Editing a minibinder against a Bacteroidota transporter

The target is a transporter from Bacteroidota, or possibly one domain of it.

Target sequence: MYGYTKQYQNNNASSMKKHYPFTLAILTLGGISNTLFGQTLPSIQLDRPDQTECPFITPTRYIQIENGILNEKQNSSTMVSAQSSLWKYGINEKLELRIITEFTTANRNFEGKIAMSPITIGFKTALLEEKGFRPKTSFIGHISSSKLGSSSLETPYIAPSFRFTMQHTLTKNISLAYNLGAEWDGKNAGQTYIYTLTTGIGLSPKISFYSELYGFLAADQLPDHRLDGGLTYLVNHNLMTDISGGIGLTENAAQHYIAIGLSYRFNTQSP

Starting binder: DDDEIDKLIAKLVLLFILFAAVSAQIAEVSDKIDDDKKKKKKDDDDDDDKEKLKKLKKIQAKTMQKIMEVFFEFFELDEDQ

All structures and binding outcomes here come from computation, and nothing was measured.

What does A20->V + M64->I do to the starting binder, the first reference? Predicted affinity decreases sharply. In the reference, binder A20 on helix 1 rests against target P160 and W184, while M64 on helix 2 only grazes target I143. Branched valine may crowd that spot, but the mutant cannot be placed reliably, so neither edit can be singled out.

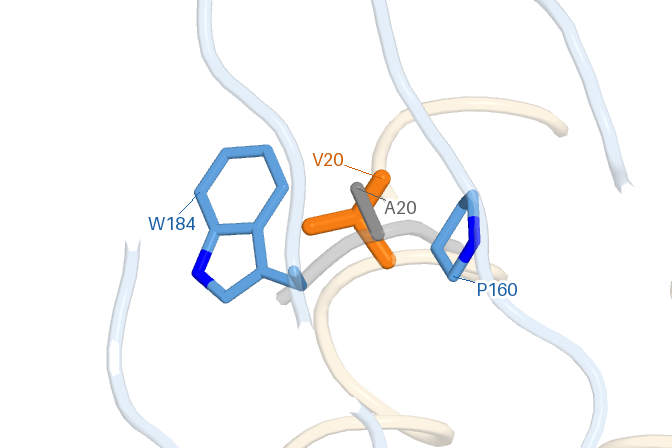
A20->V beside target P160 and W184, with the old side chain gray, the new one orange and target residues blue. Each close-up shows one of several predicted models, with close polar atoms joined by dashes; the discussion ignores those that don't recur across predictions.

How does A20->W + A27->M + F74->L + Q81->K fare? It is far less likely to bind, by the model, and finds no dependable position. Binder A27 had touched target Y157 and A189, F74 had met target L95, and Q81 had no steady partner. Tryptophan's bulk at position 20 is one plausible cause.

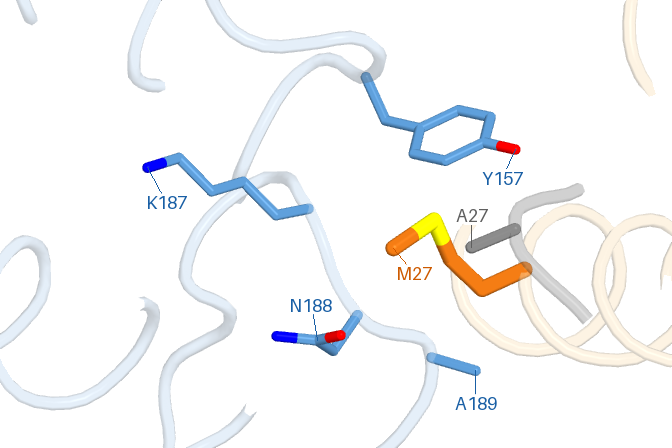
A27->M with target Y157, K187, N188 and A189.

What about F16->L + A27->S? The pair is predicted to destabilize the complex greatly, leaving its arrangement uncertain. Binder F16 lies across target F123, F139, G141, H142, I143, S161 and F162. Leucine may cover this strand surface less well than a flat ring, though the serine could also contribute.

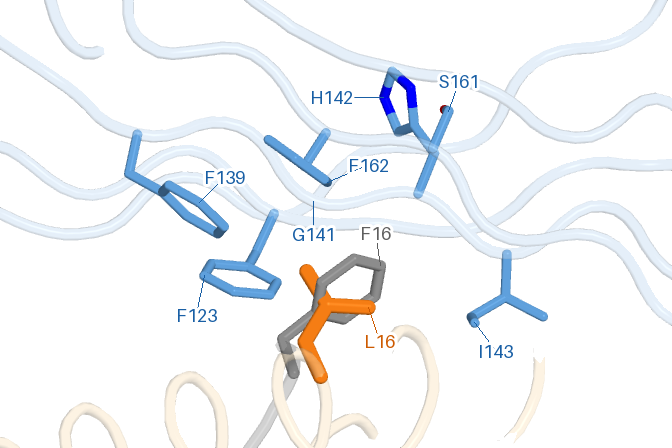
F16->L among target F123, F139, G141, H142, I143, S161 and F162.

What happens with A27->R alone? Predicted affinity decreases. Arginine keeps alanine's contacts with target Y157 and A189, reaches K187 and N188, and hydrogen-bonds to the K187 backbone. However, the binder shifts, suggesting that the long, charged side chain fits these loops only at a cost elsewhere.

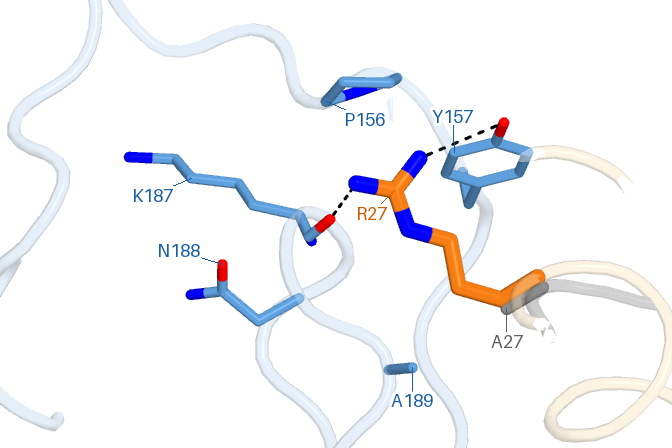
A27->R with target P156, Y157, K187, N188 and A189.

And F16->H alone? The modelled interface improves, and this mutant becomes the reference. Histidine retains contact with target F123, F139, G141, H142 and I143, gives up F162, and hydrogen-bonds to the backbone of H142 and S161. It probably helps by remaining a flat ring while offering nitrogens to backbone groups that phenylalanine cannot satisfy.

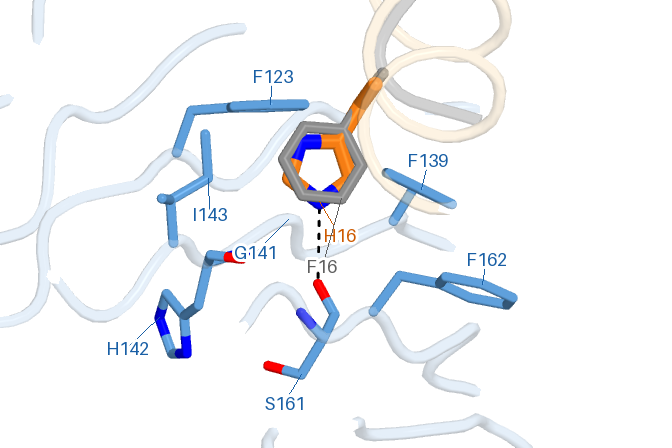
F16->H among target F123, F139, G141, H142, I143, S161 and F162.

How does the new reference respond to L12->M + E28->W? The edits are expected to reduce affinity greatly, and no trustworthy complex emerges. Binder L12 had leaned on target F123, while E28 only brushed target A189. Those contacts do not reveal whether flexible methionine or bulky tryptophan is responsible.

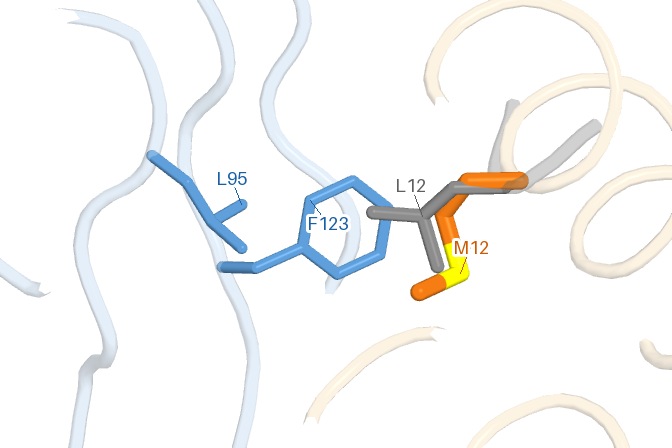
L12->M near target L95 and F123, with the mutant overlaid on the reference pose.

What comes of I5->E + L12->F + A20->Q + D78->Q? The modelled interface deteriorates badly, with no reliable placement. Binder I5 had only skimmed target K94. The other edits enlarge the side chains facing target F123 and the P160/W184 patch, and remove the charge behind binder D78's salt bridge to target R61. Any of them could matter.

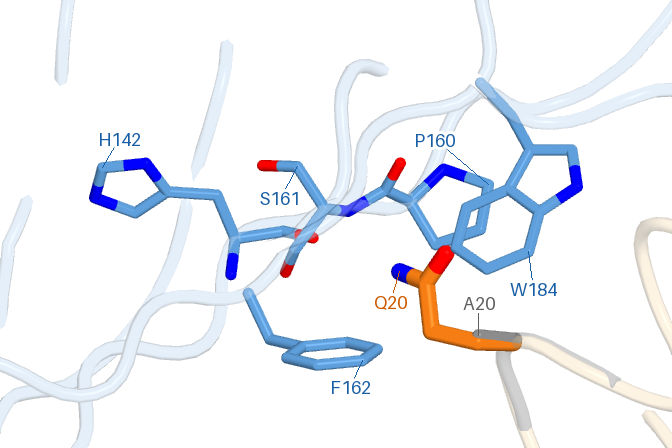
A20->Q near target H142, P160, S161, F162 and W184, with the mutant overlaid on the reference pose.

Where does I9->F + D31->N + F71->P + D78->Y lead? Predicted affinity falls steeply, and the binder's position is unresolved. Binder I9 had touched target K94 and T125, D31 had hydrogen-bonded to Y157, and D78 had paired with R61. Proline is a natural suspect, since it can break helix 2 and removes the ring covering target I91, L95, L97 and F123.

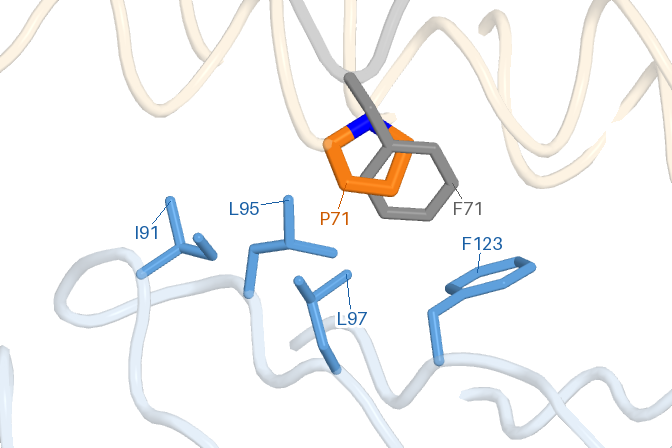
F71->P with target I91, L95, L97 and F123.

What is the effect of V13->I + A27->G? This mutant is much less likely to bind, by the model, which cannot settle on a pose. Isoleucine adds bulk where binder V13 meets target F139. Glycine removes the methyl group facing target Y157 and A189, and may loosen helix 1.

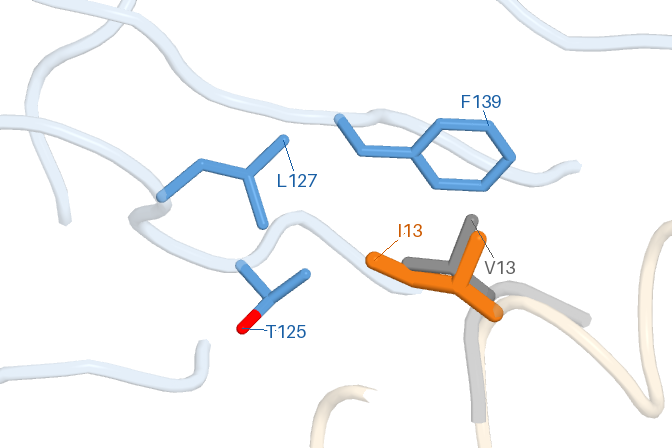
V13->I with target T125, L127 and F139.

How about I17->V + F19->Y? Together they are predicted to destabilize the complex severely, and no convincing pose remains. Binder I17 had contacted target F139, and F19 had sat against target I143 and I158. Shortening the first could leave a gap, while tyrosine may push a hydroxyl into hydrophobic surroundings.

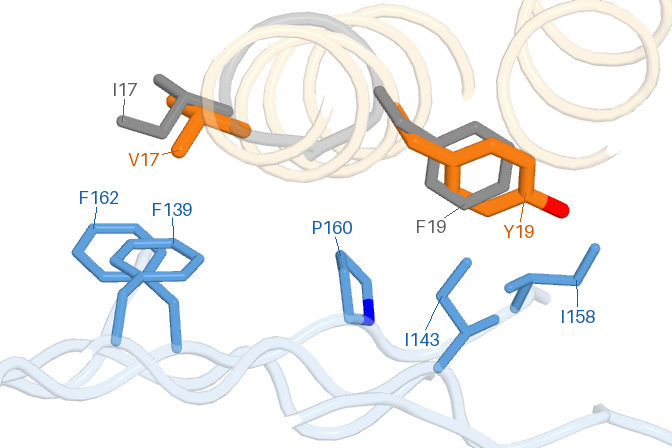
F19->Y + I17->V near target F139, I143, I158, P160 and F162, with the mutant overlaid on the reference pose.

What does A20->S + A27->L + D43->N + F74->I bring? Predicted affinity increases, and all four edits enter the reference. Serine, still small, keeps target P160 and W184 and adds F162. Leucine trades A189 for W184, G186, K187 and N188 while keeping Y157, plausibly filling space without arginine's charge. Binder I74 still meets target L95, and loop position 43 still lacks a steady partner.

Elsewhere, binder F19, I26 and E28 gain contact with target P160, Y157 and A189, respectively, while D31 loses its hydrogen bond to Y157. No single edit can take the credit.

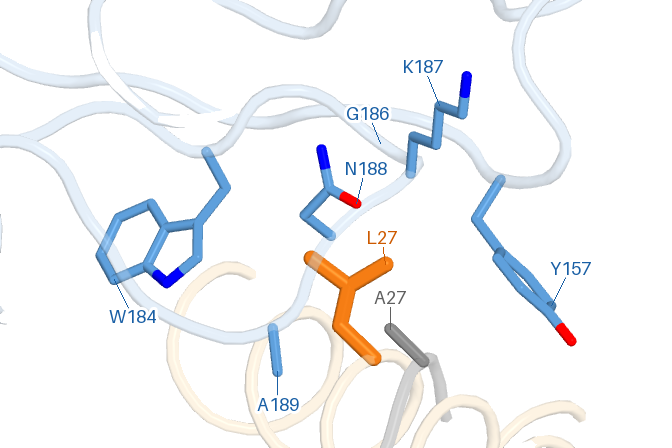
A27->L with target Y157, W184, G186, K187, N188 and A189.

What follows from D31->N + D78->S? The pair is expected to enhance affinity and is carried forward. Binder D31 merely rested against target A189, whereas asparagine also touches N188 and hydrogen-bonds to the backbone of K187 and A189. Unlike aspartate, its amide can donate hydrogen bonds.

Binder D78 by now only grazes target R61, I91 and N92. Serine settles against I91 and N92, hydrogen-bonds to N92, and bonds to R61 through its own backbone. Either site could supply the gain. D31->N also appeared in the proline mutant, where other edits may have masked its effect.

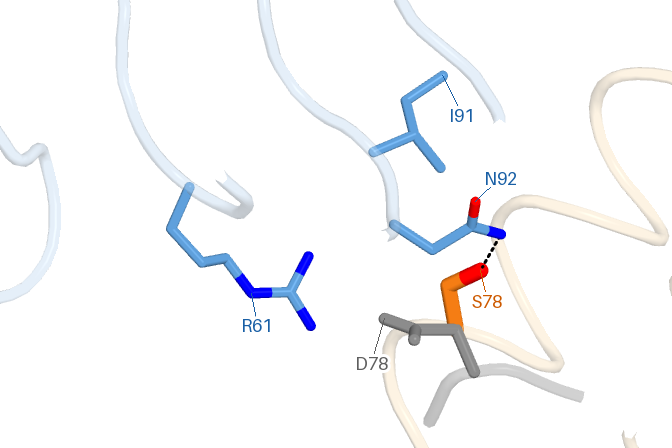
D78->S with target R61, I91 and N92.

What if the binder takes A24->M + L27->Y + N31->Q + S78->Y? The modelled interface deteriorates markedly. Methionine keeps alanine's contact with target W184, and the tyrosines at 27 and 78 hydrogen-bond to the target I158 backbone and to R61, respectively. But glutamine loses asparagine's backbone bonds and scarcely reaches Y157, and serine's bond to N92 disappears.

Binder K57, Q60 and F71 also lose target Y157, I158 and I91, respectively, although F71 gains F123. The four larger side chains may disturb the seating of both helices.

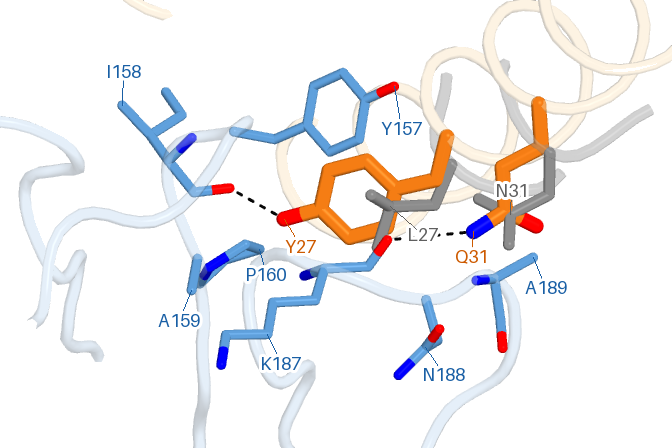
L27->Y + N31->Q with target Y157, I158, A159, P160, K187, N188 and A189.

How does V13->A + F19->L turn out? It is expected to reduce affinity greatly, and the binder has no clear placement. Both edits shrink hydrophobic side chains: binder V13 had met target F139, and F19 had spanned I143, I158 and P160. Lost coverage is a plausible explanation.

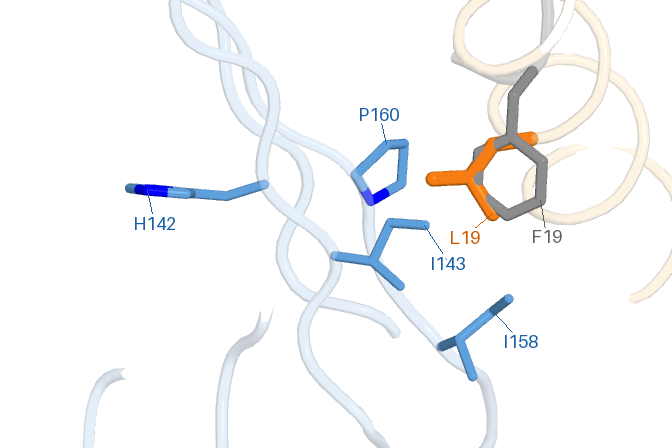
F19->L with target H142, I143, I158 and P160.

Which design comes out best? It is the reference carrying F16->H + A20->S + A27->L + D31->N + D43->N + F74->I + D78->S. By the model, it is far more likely to bind than the starting binder, and its interface is confidently predicted.

Final binder: DDDEIDKLIAKLVLLHILFSAVSAQILEVSNKIDDDKKKKKKNDDDDDDKEKLKKLKKIQAKTMQKIMEVFFEIFELSEDQ

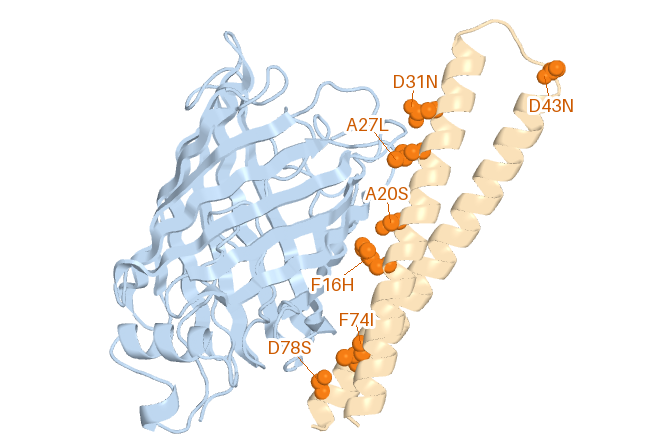
The whole final complex, with the target pale blue, the binder pale orange and side chains that differ from the start as orange spheres.

What does this target want from a binder? The predictions favor a polar ring, histidine, at binder position 16, the only gain traced to a single edit. In the final design it covers the target strands and hydrogen-bonds to the S161 backbone. Around it, they favor retaining hydrophobic I9, L12, V13, I17 and F19, with D6 paired to target K94.

Further along helix 1, they favor small residues at 20 and 24 against target W184, leucine at 27 beside Y157, and asparagine at 31 bonding to the loop backbone. On helix 2, F71, I74 and F75 cover the target's I91/L95/L97 patch, with small, polar S78 beside R61 and N92.

The predictions argue against arginine at 27 and, less certainly because those edits came in groups, against larger residues at 20, proline at 71, and resizing the hydrophobic side chains of helix 1. Extra hydrogen bonds appear useful only when the rest of the interface stays seated.